# Designing a minibinder against the sheet edge of acylphosphatase

Target, acylphosphatase: MRRIRLVIRGVVQGVGFRYSMQHIARGAGATGWVRNVTNGTVEAEVQGDAAAVETVLDWAAKGPRGGVVDGVSMTEMPTTPDESGFEIRRDA

Starting binder, 92 residues: DKAVLRLVVRVPKGKKKLKKKKDQTFEVKDEDGEVTGTASVEGIYVDDDGDWYLRVKLPYPSDLSEKEYNDLIEQMIKAARKFLKEYIKENQ

Co-folded model of the target and the binder:
């Protein structure tokens, strides 16, 4: 089990990024959350086994067709026990 | 353990080629051209659509302000994308 914090930079808001990430994360069996940030980035925390986390990260580096991802930064986080679901959170 | 920033960047569509990683480093510079860090390459790969990806890490001081941290990430993205574009040219 791993947990990562992602910050996605580029043209990433208003392009369906959060909804696409939720879909990908749920399909991969990852838990966590994603949100827009007022500075123009998308931020997420993604938890799962190594394959699930890598699936979401690899997708995020590409992003949805309508967007442009300049880069994804990631940091390791402590895992959250008993987390379920992957949710879109209020904008920060 | 040190704080470590990991980053993934993408350059769209080139030749398909699977590569695992390179043991290389490159300098990260601010807008005045001063070196602010040295990033290490963790891997280079190409996806099924022919897009190239670079994974890098950068140790950084854990006490950066939010602004300093965001500036560092932007500097790192710029340097990483430049490195990957040059790498692609050399490997075509």
């Amino acid at each position: 089990m791993r947990r990562i914090r992602l910050v996605i930079r580029g043209v990433v808001q208003g392009v369906g990024f959060r909804y696409s990430m939720q879909h990908i994360a749920r399909g991969a069996g990852a838990t966590g959350w994603v949100r827009n940030v007022t500075n123009g980035t998308v931020e997420a925390e993604v938890q799962g086994d190594a394959a699930a986390v890598e699936t979401v990260l690899d997708w995020a580096a590409k992003g949805p067709r309508g967007g442009v991802v300049d880069g994804v930064s990631m940091t390791e986080m402590p895992t959250t026990p008993d987390e379920s679901g992957f949710e879109i959170r209020r904008d920060a | 353990d040190k704080a470590v920033l990991r980053l993934v960047v993408r350059v769209p569509k080139g030749k398909k080629k699977l590569k695992k990683k390179k043991d290389q480093t490159f300098e990260v510079k601010d807008e005045d051209g001063e070196v602010t860090g040295t990033a290490s390459v963790e891997g280079i790969y190409v996806d099924d659509d022919g897009d190239w990806y670079l994974r890098v890490k950068l140790p950084y001081p854990s006490d950066l302000s939010e602004k300093e941290y965001n500036d560092l990430i932007e500097q790192m993205i710029k340097a990483a994308r430049k490195f990957l574009k040059e790498y692609i040219k050399e490997n075509q």

The site covered the target's strand from Val69 to Thr75, the adjacent helix bearing Glu54, Leu57, Asp58, Ala61 and Lys62, and Arg9 on another strand. The binder's first strand paired with the target's strand, its third and fourth strands faced the target helix, and its own helix lay near target Arg9.

All structures and binding effects here came from prediction, with nothing measured in a laboratory. Each candidate was built on the best design so far, called the template.

## The paired strands and their flanks

With L5T/D48K/E74K applied, binding was predicted to strengthen, and this candidate became the template. Binder Leu5 had only grazed target Ser73 and Met74, whereas threonine hydrogen-bonded to the Met74 backbone, plausibly securing that end of the strand. Binder positions 48 and 74 had no stable contact before or after, though their charge reversals may have contributed.

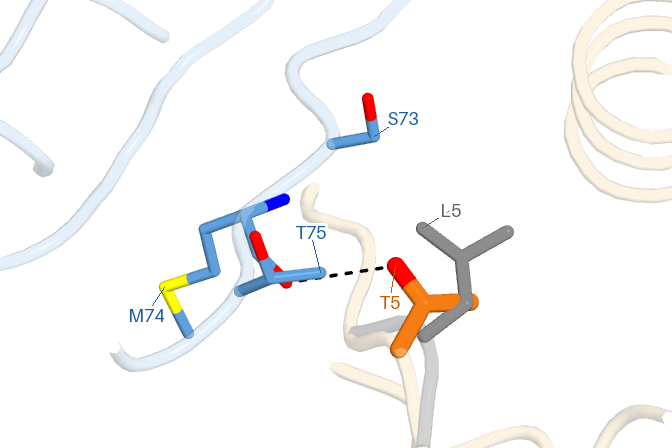
L5T beside target Ser73, Met74 and Thr75, with the old side chain gray, the new one orange and target residues blue. Only one of the repeated predictions is pictured each time, with dashes for its possible hydrogen bonds; the discussion ignores those that don't recur across predictions.

Against that template, L7I/Y45R/N70D/I73V conferred improved predicted binding and was carried forward. Binder Arg45 replaced tyrosine's hydrogen bond to target Asp58 with a salt bridge, and binder Asp70 did the same for asparagine's bond to target Arg9. Binder Ile7 kept only target Ser73, and binder Val73 only target Arg9, while binder Arg81 gained a hydrogen bond to the target's Asp70 backbone. Better charge pairing was a likely explanation, though no change was isolated.

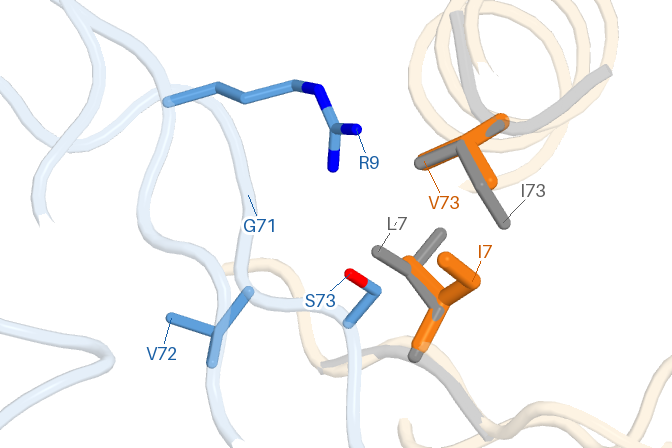
L7I and I73V with target Arg9, Gly71, Val72 and Ser73.

The binder carrying V8F/D70Q/I77T showed a loss of predicted affinity. Binder Phe8 kept its backbone bond to target Val72 and its contact with Leu57, but traded Ala61 for Met74. Binder Gln70 reduced the salt bridge with target Arg9 to hydrogen bonding, and binder Thr77 lost isoleucine's contacts with target Arg9 and Gly71. New contacts elsewhere evidently did not compensate.

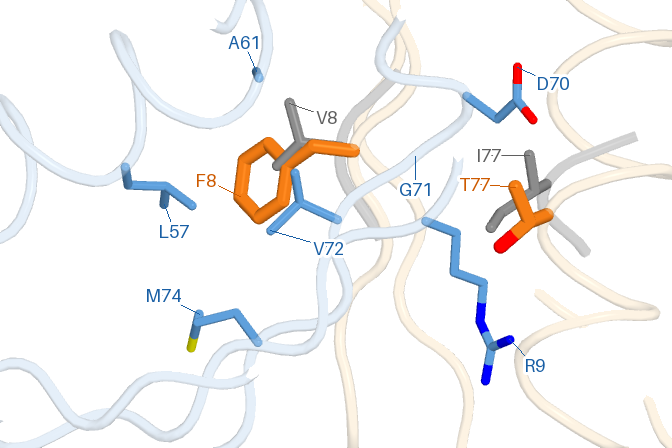
V8F and I77T with target Arg9, Leu57, Ala61, Asp70 and Met74.

The R6K/R10E/D49Y/V73S candidate was predicted to bind far worse, and no reliable complex emerged. In the template, binder Arg6 had paired with target Met74, binder Arg10 and Asp49 had met target Lys62, and binder Val73 had rested on target Arg9. Several areas were altered at once, leaving the cause open.

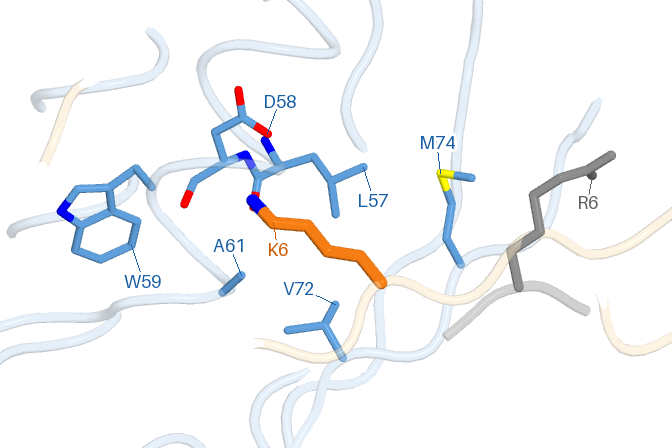
R6K laid onto the template's pose, near target Leu57, Val72 and Met74.

Applying R6V/V9R/Q24E was expected to strengthen binding, making this the new template. Binder Val6 lay against target Ser73, and arginine's former backbone bond to target Met74 passed to binder Thr5. Binder Ile7 took over Val8's contacts with target Leu57, Ala61 and Val72, and binder Val4 reached target Thr75. Binder Arg9, unlike the valine before it, leaned on target Lys62 despite their like charges, while binder Glu24 stayed clear of the interface.

Apparently the binder's first strand had slipped by one residue. Neighboring side chains on a strand point opposite ways, so such a shift swaps which ones face the target helix.

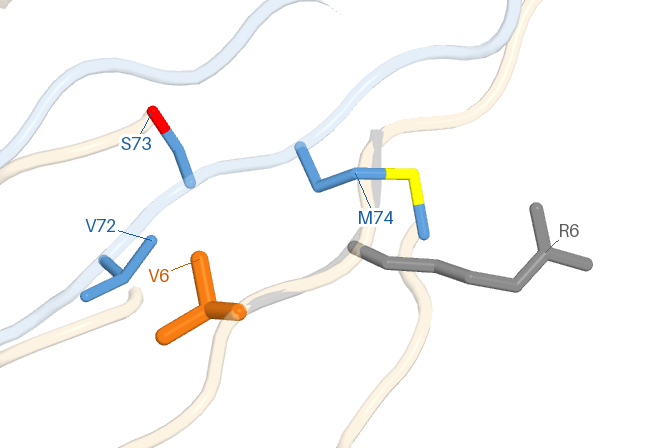
R6V beside target Val72, Ser73 and Met74.

## The target helix and the surrounding loops

Compared with this template, D47G/Y53H/Y60N/R81N gave greatly diminished predicted binding, with no dependable pose. It removed binder Asp47, which had paired with target Lys62, binder Tyr53, which had covered target Ala61 and Lys62, and binder Arg81, which had held target Asp70. Binder Tyr60 had made no lasting contact. Losing charge pairing and packing together probably cost too much.

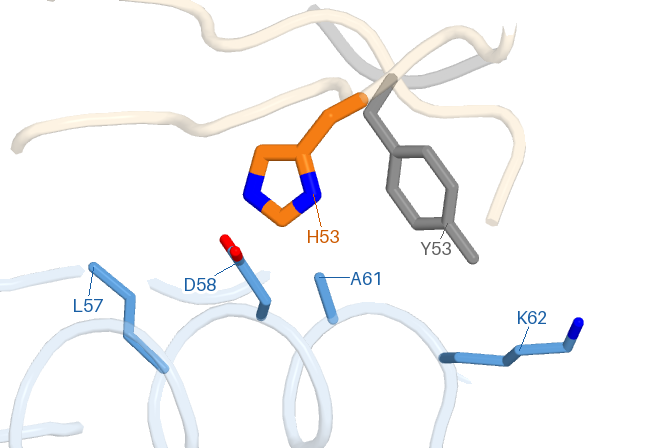
Y53H laid onto the template's pose, facing target Leu57, Asp58, Ala61 and Lys62.

V11P/K22A/T38I/N91L brought a drop in predicted affinity. None of these binder positions, all in loops except 38, touched the target steadily before or after. Binder Arg55 lost its salt bridge to target Asp58, but the contacts did not reveal why.

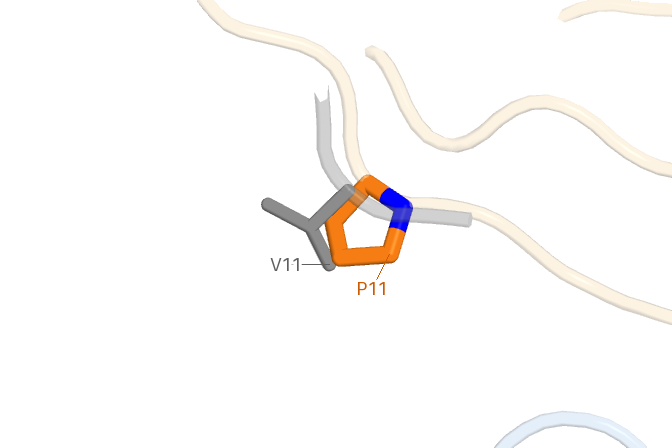
V11P, with no target residue close enough to be drawn.

The R45M/R55T/D70Q/I77L candidate was judged far worse in the prediction. Binder Met45 and Thr55 lost the arginines' hold on target Asp58 and Glu54, and binder Gln70 gave up target Arg9. Binder Leu77 added packing on target Arg9, and binder Glu66 paired with target Arg5, but these seemed poor substitutes for the original charge pairs.

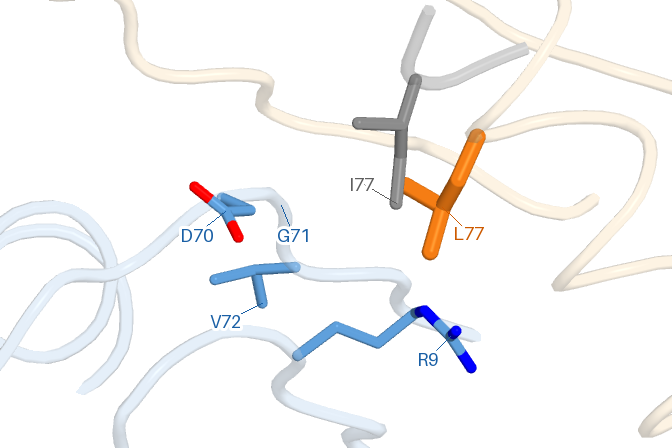
I77L among target Arg9, Asp70, Gly71 and Val72.

## Around target Met74 and Asp70

With T5V/D23G/Q75D/I77E in place, binding was expected to weaken. Binder Val5 kept threonine's backbone bond and packing with target Met74, and binder positions 23 and 75 remained out of contact. Binder Glu77 exchanged packing on target Gly71 for a salt bridge to target Arg9, while binder Val73 lost that arginine and binder Arg55 lost target Asp58. A new charge pair may not pay when existing contacts go with it.

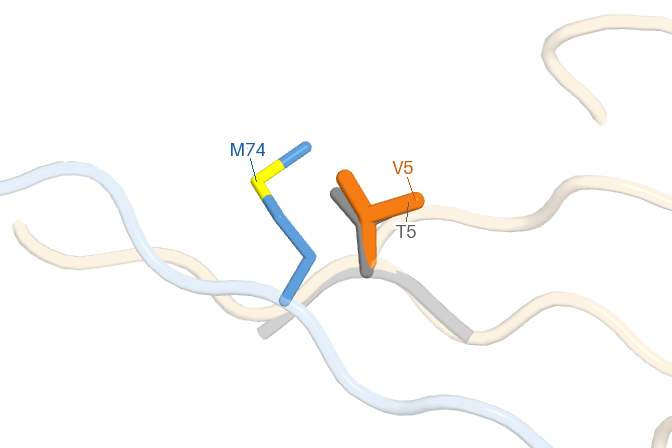
T5V next to target Met74.

Relative to the template, R45M/D47E/V73P/R81W sharply reduced predicted binding and left no trustworthy pose. The replaced binder residues had contacted target Asp58, Lys62, Arg9 and Asp70, respectively. Proline lacks the backbone NH that a helix needs, so Pro73 may also have distorted the binder's helix.

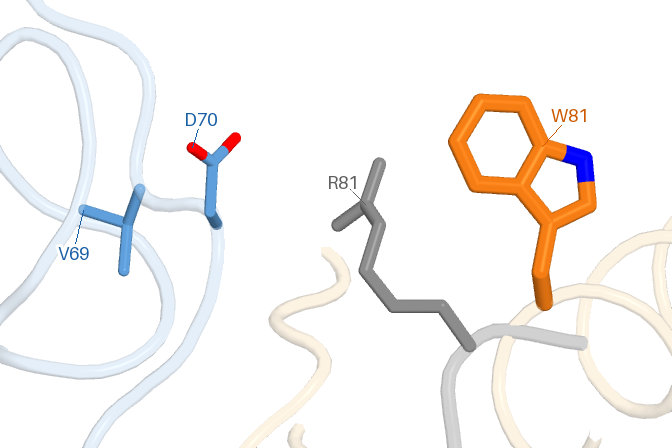
R81W laid onto the template's pose, beside target Val69 and Asp70.

## The patch at target Ala61 and Lys62

The binder with I7M/R9Y/D49I/D51E showed a large loss of predicted affinity. Binder Met7 kept target Ala61 and the backbone bond to Val72 but lost Leu57. Binder Tyr9 still rested on target Lys62, now without the like charge, yet binder Ile49 and Glu51 both lost their salt bridges to that lysine. Even a change that preserved charge had broken its pairing, suggesting that side-chain length mattered.

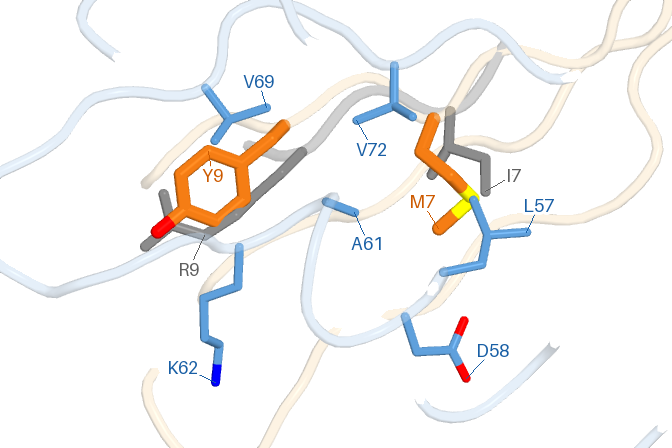
I7M and R9Y with target Leu57, Ala61, Lys62 and Val72.

Modelled binding of D49A/Y53I/R55Q/R81H was much worse than the template's. Binder Ile53 moved from target Ala61 and Lys62 to Asp58, and binder Gln55 lost the salt bridges to target Glu54 and Asp58. Binder Ala49 merely brushed target Lys62, which also lost binder Asp47. Binder His81 retained the hydrogen bond to target Asp70, so the damage probably lay mainly along the target helix.

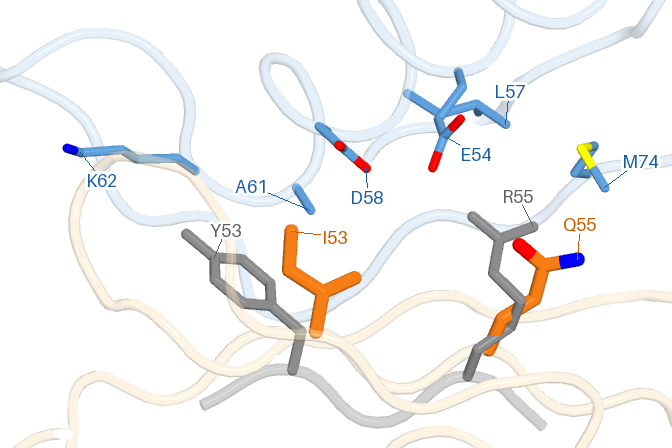
Y53I and R55Q facing target Glu54, Asp58, Ala61, Lys62 and Met74.

## The strand edge and target Arg9

When T5D/D47E/K74S was applied, binding was predicted to weaken severely, and the binder could not be placed with confidence. Binder Thr5 had paired with target Met74, binder Asp47 had bridged to target Lys62, and binder Lys74 had just skimmed target Arg9. Aspartate favors strands much less than threonine and would put charge beside methionine, one possible cause.

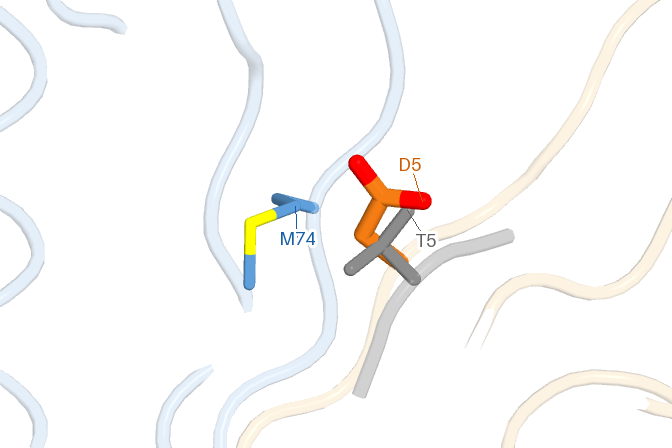
T5D laid onto the template's pose, next to target Met74.

V6H/I7L/D70W conferred far poorer predicted binding, again without a credible complex. Binder Val6 had lain on target Ser73, and binder Ile7 on target Leu57 and Ala61. Replacing these β-branched residues may have unsettled the strand pairing, while tryptophan at binder position 70 offered no negative charge for target Arg9.

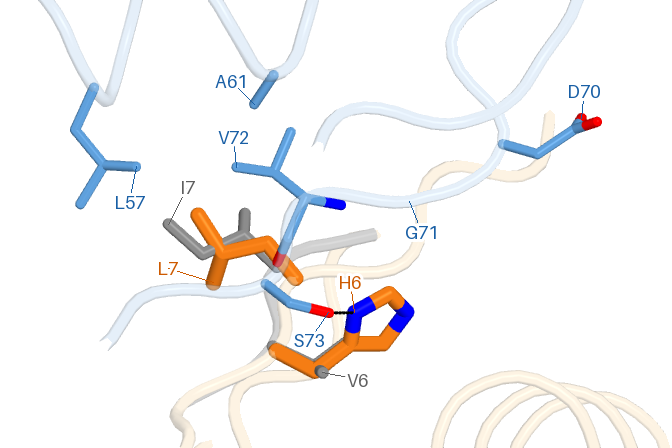
I7L and V6H laid onto the template's pose, near target Leu57, Ala61, Val72 and Ser73.

The candidate carrying V8L/D51E/R55V/D70Y lost much of its predicted affinity. Binder Leu8, like valine, hardly reached target Asp70 and Gly71. Binder Tyr70 left target Arg9 to pack on target Val7 and hydrogen-bond to target Glu43. Binder Glu51 again failed to pair with target Lys62, and binder Val55 made no stable contact, so lost salt bridges were the likeliest explanation.

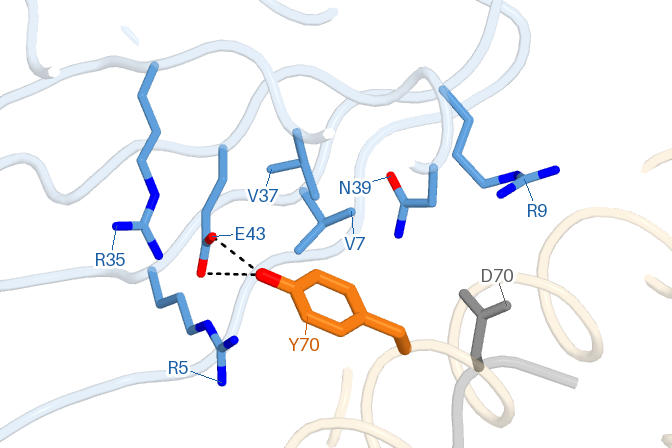
D70Y among target Arg5, Val7, Arg9 and Glu43.

V4L/R9A/K74R was judged far worse for predicted binding. Binder Leu4 only grazed target Thr75, where valine had packed, and binder Arg74 lost lysine's faint contact with target Arg9. Binder Ala9 removed the like charge beside target Lys62, but also the packing against it. The contacts at both ends of the binder's strand may have mattered more than that repulsion.

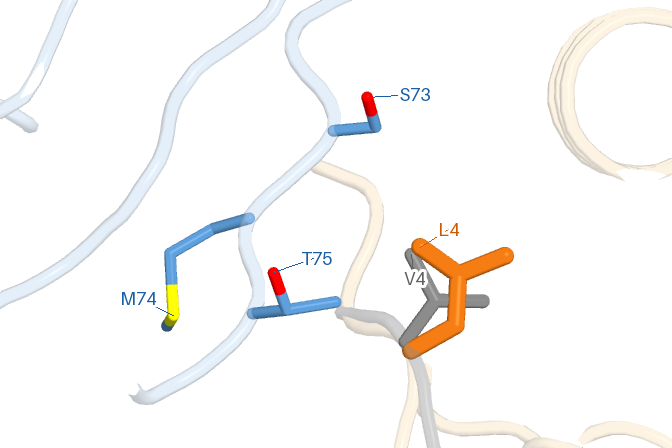
V4L beside target Ser73, Met74 and Thr75.

## The binder's sheet against the target helix

Introducing D47W/R55I/V73N was predicted to weaken binding greatly, and no convincing pose was found. Binder Trp47 and Ile55 could not supply the charges that had paired with target Lys62, Glu54 and Asp58. Binder Asn73 also put a polar group where valine had packed on target Arg9. Any of these could have contributed.

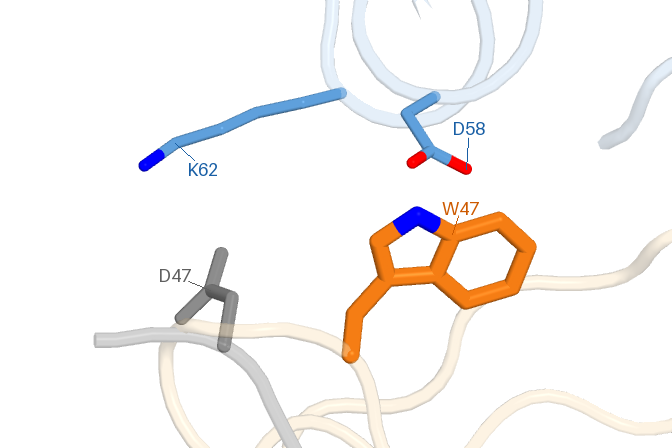
D47W laid onto the template's pose, near target Asp58 and Lys62.

Set against the template, I7R/D51A/I77V gave much weaker modelled binding. Binder Arg7 lost target Leu57 and the backbone bond to Val72, lying against Ala61 and Lys62 instead, and binder Ala51 lost its salt bridge to that lysine. Binder Val77 still packed on target Gly71 and added target Asp70. A long, charged side chain seemed ill suited to the nonpolar spot that isoleucine had filled.

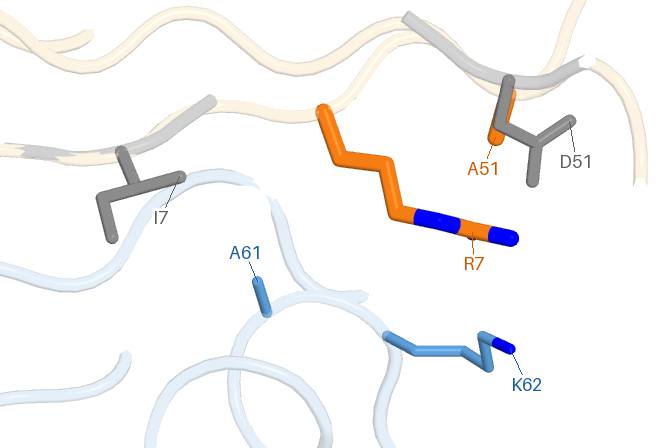
I7R and D51A near target Ala61 and Lys62, with the old binder laid onto the new pose.

The binder bearing I7V/Y53D/D70S showed a steep fall in predicted affinity and had no reliable pose. Binder Val7 and Asp53 offered less nonpolar surface to the patch around target Ala61, and binder Ser70 had no charge for target Arg9. These possible causes could not be separated.

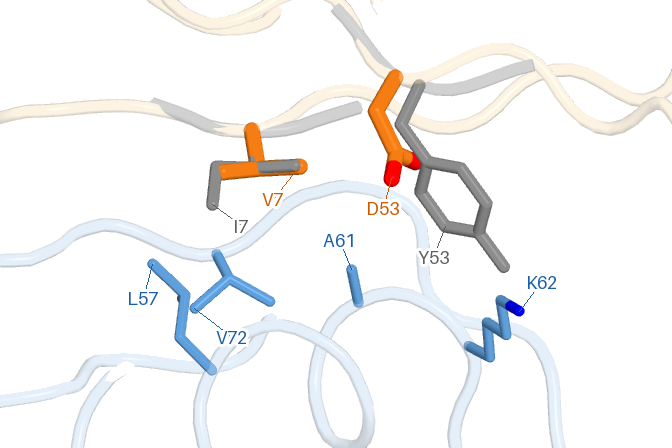
I7V and Y53D laid onto the template's pose, with target Leu57, Ala61, Lys62 and Val72.

## What the target wants from a binder

The best design combined L5T/D48K/E74K, L7I/Y45R/N70D/I73V and R6V/V9R/Q24E. It was predicted to bind far better than the start, with a confidently modelled interface.

Final binder: DKAVTVIVRRVPKGKKKLKKKKDETFEVKDEDGEVTGTASVEGIRVDKDGDWYLRVKLPYPSDLSEKEYDDLVKQMIKAARKFLKEYIKENQ

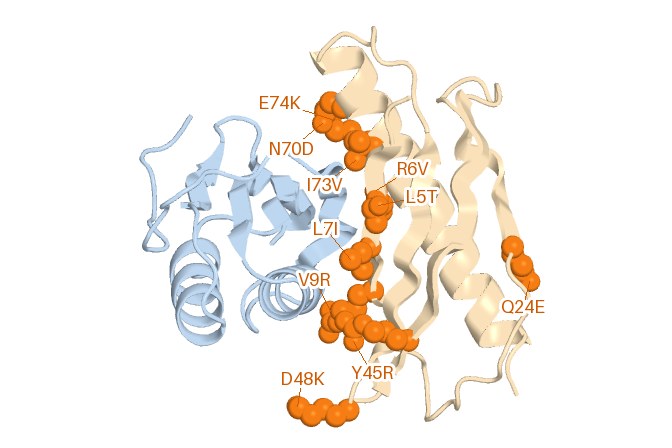
The whole final complex, with the target pale blue, the binder pale orange and side chains that differ from the start as orange spheres.

Because changes always came in groups, the preference at any single position remained an inference. The predictions favored a β-branched binder strand of Val4, Thr5, Val6 and Ile7, paired through its backbone with target Met74 and Val72. Binder Ile7 and the aromatic Tyr53 covered the patch from target Leu57 to Lys62, and the long binder Arg9 added packing on that lysine.

Around this core, the predictions favored matched charges: arginines at binder positions 45 and 55 for target Asp58 and Glu54, short aspartates at 47, 49 and 51 for target Lys62, and aspartate at 70 for target Arg9. On the binder's helix, nonpolar Val73 and Ile77 rested on target Arg9 and Gly71, and Arg81 held the target's Asp70 backbone.

The predictions disfavored candidates that neutralized those charges, lengthened binder Asp47 or Asp51 to glutamate, put charge at binder positions 5 or 7, shrank Tyr53, or placed proline or a polar residue at 73. New contacts elsewhere did not make up for losing the established ones.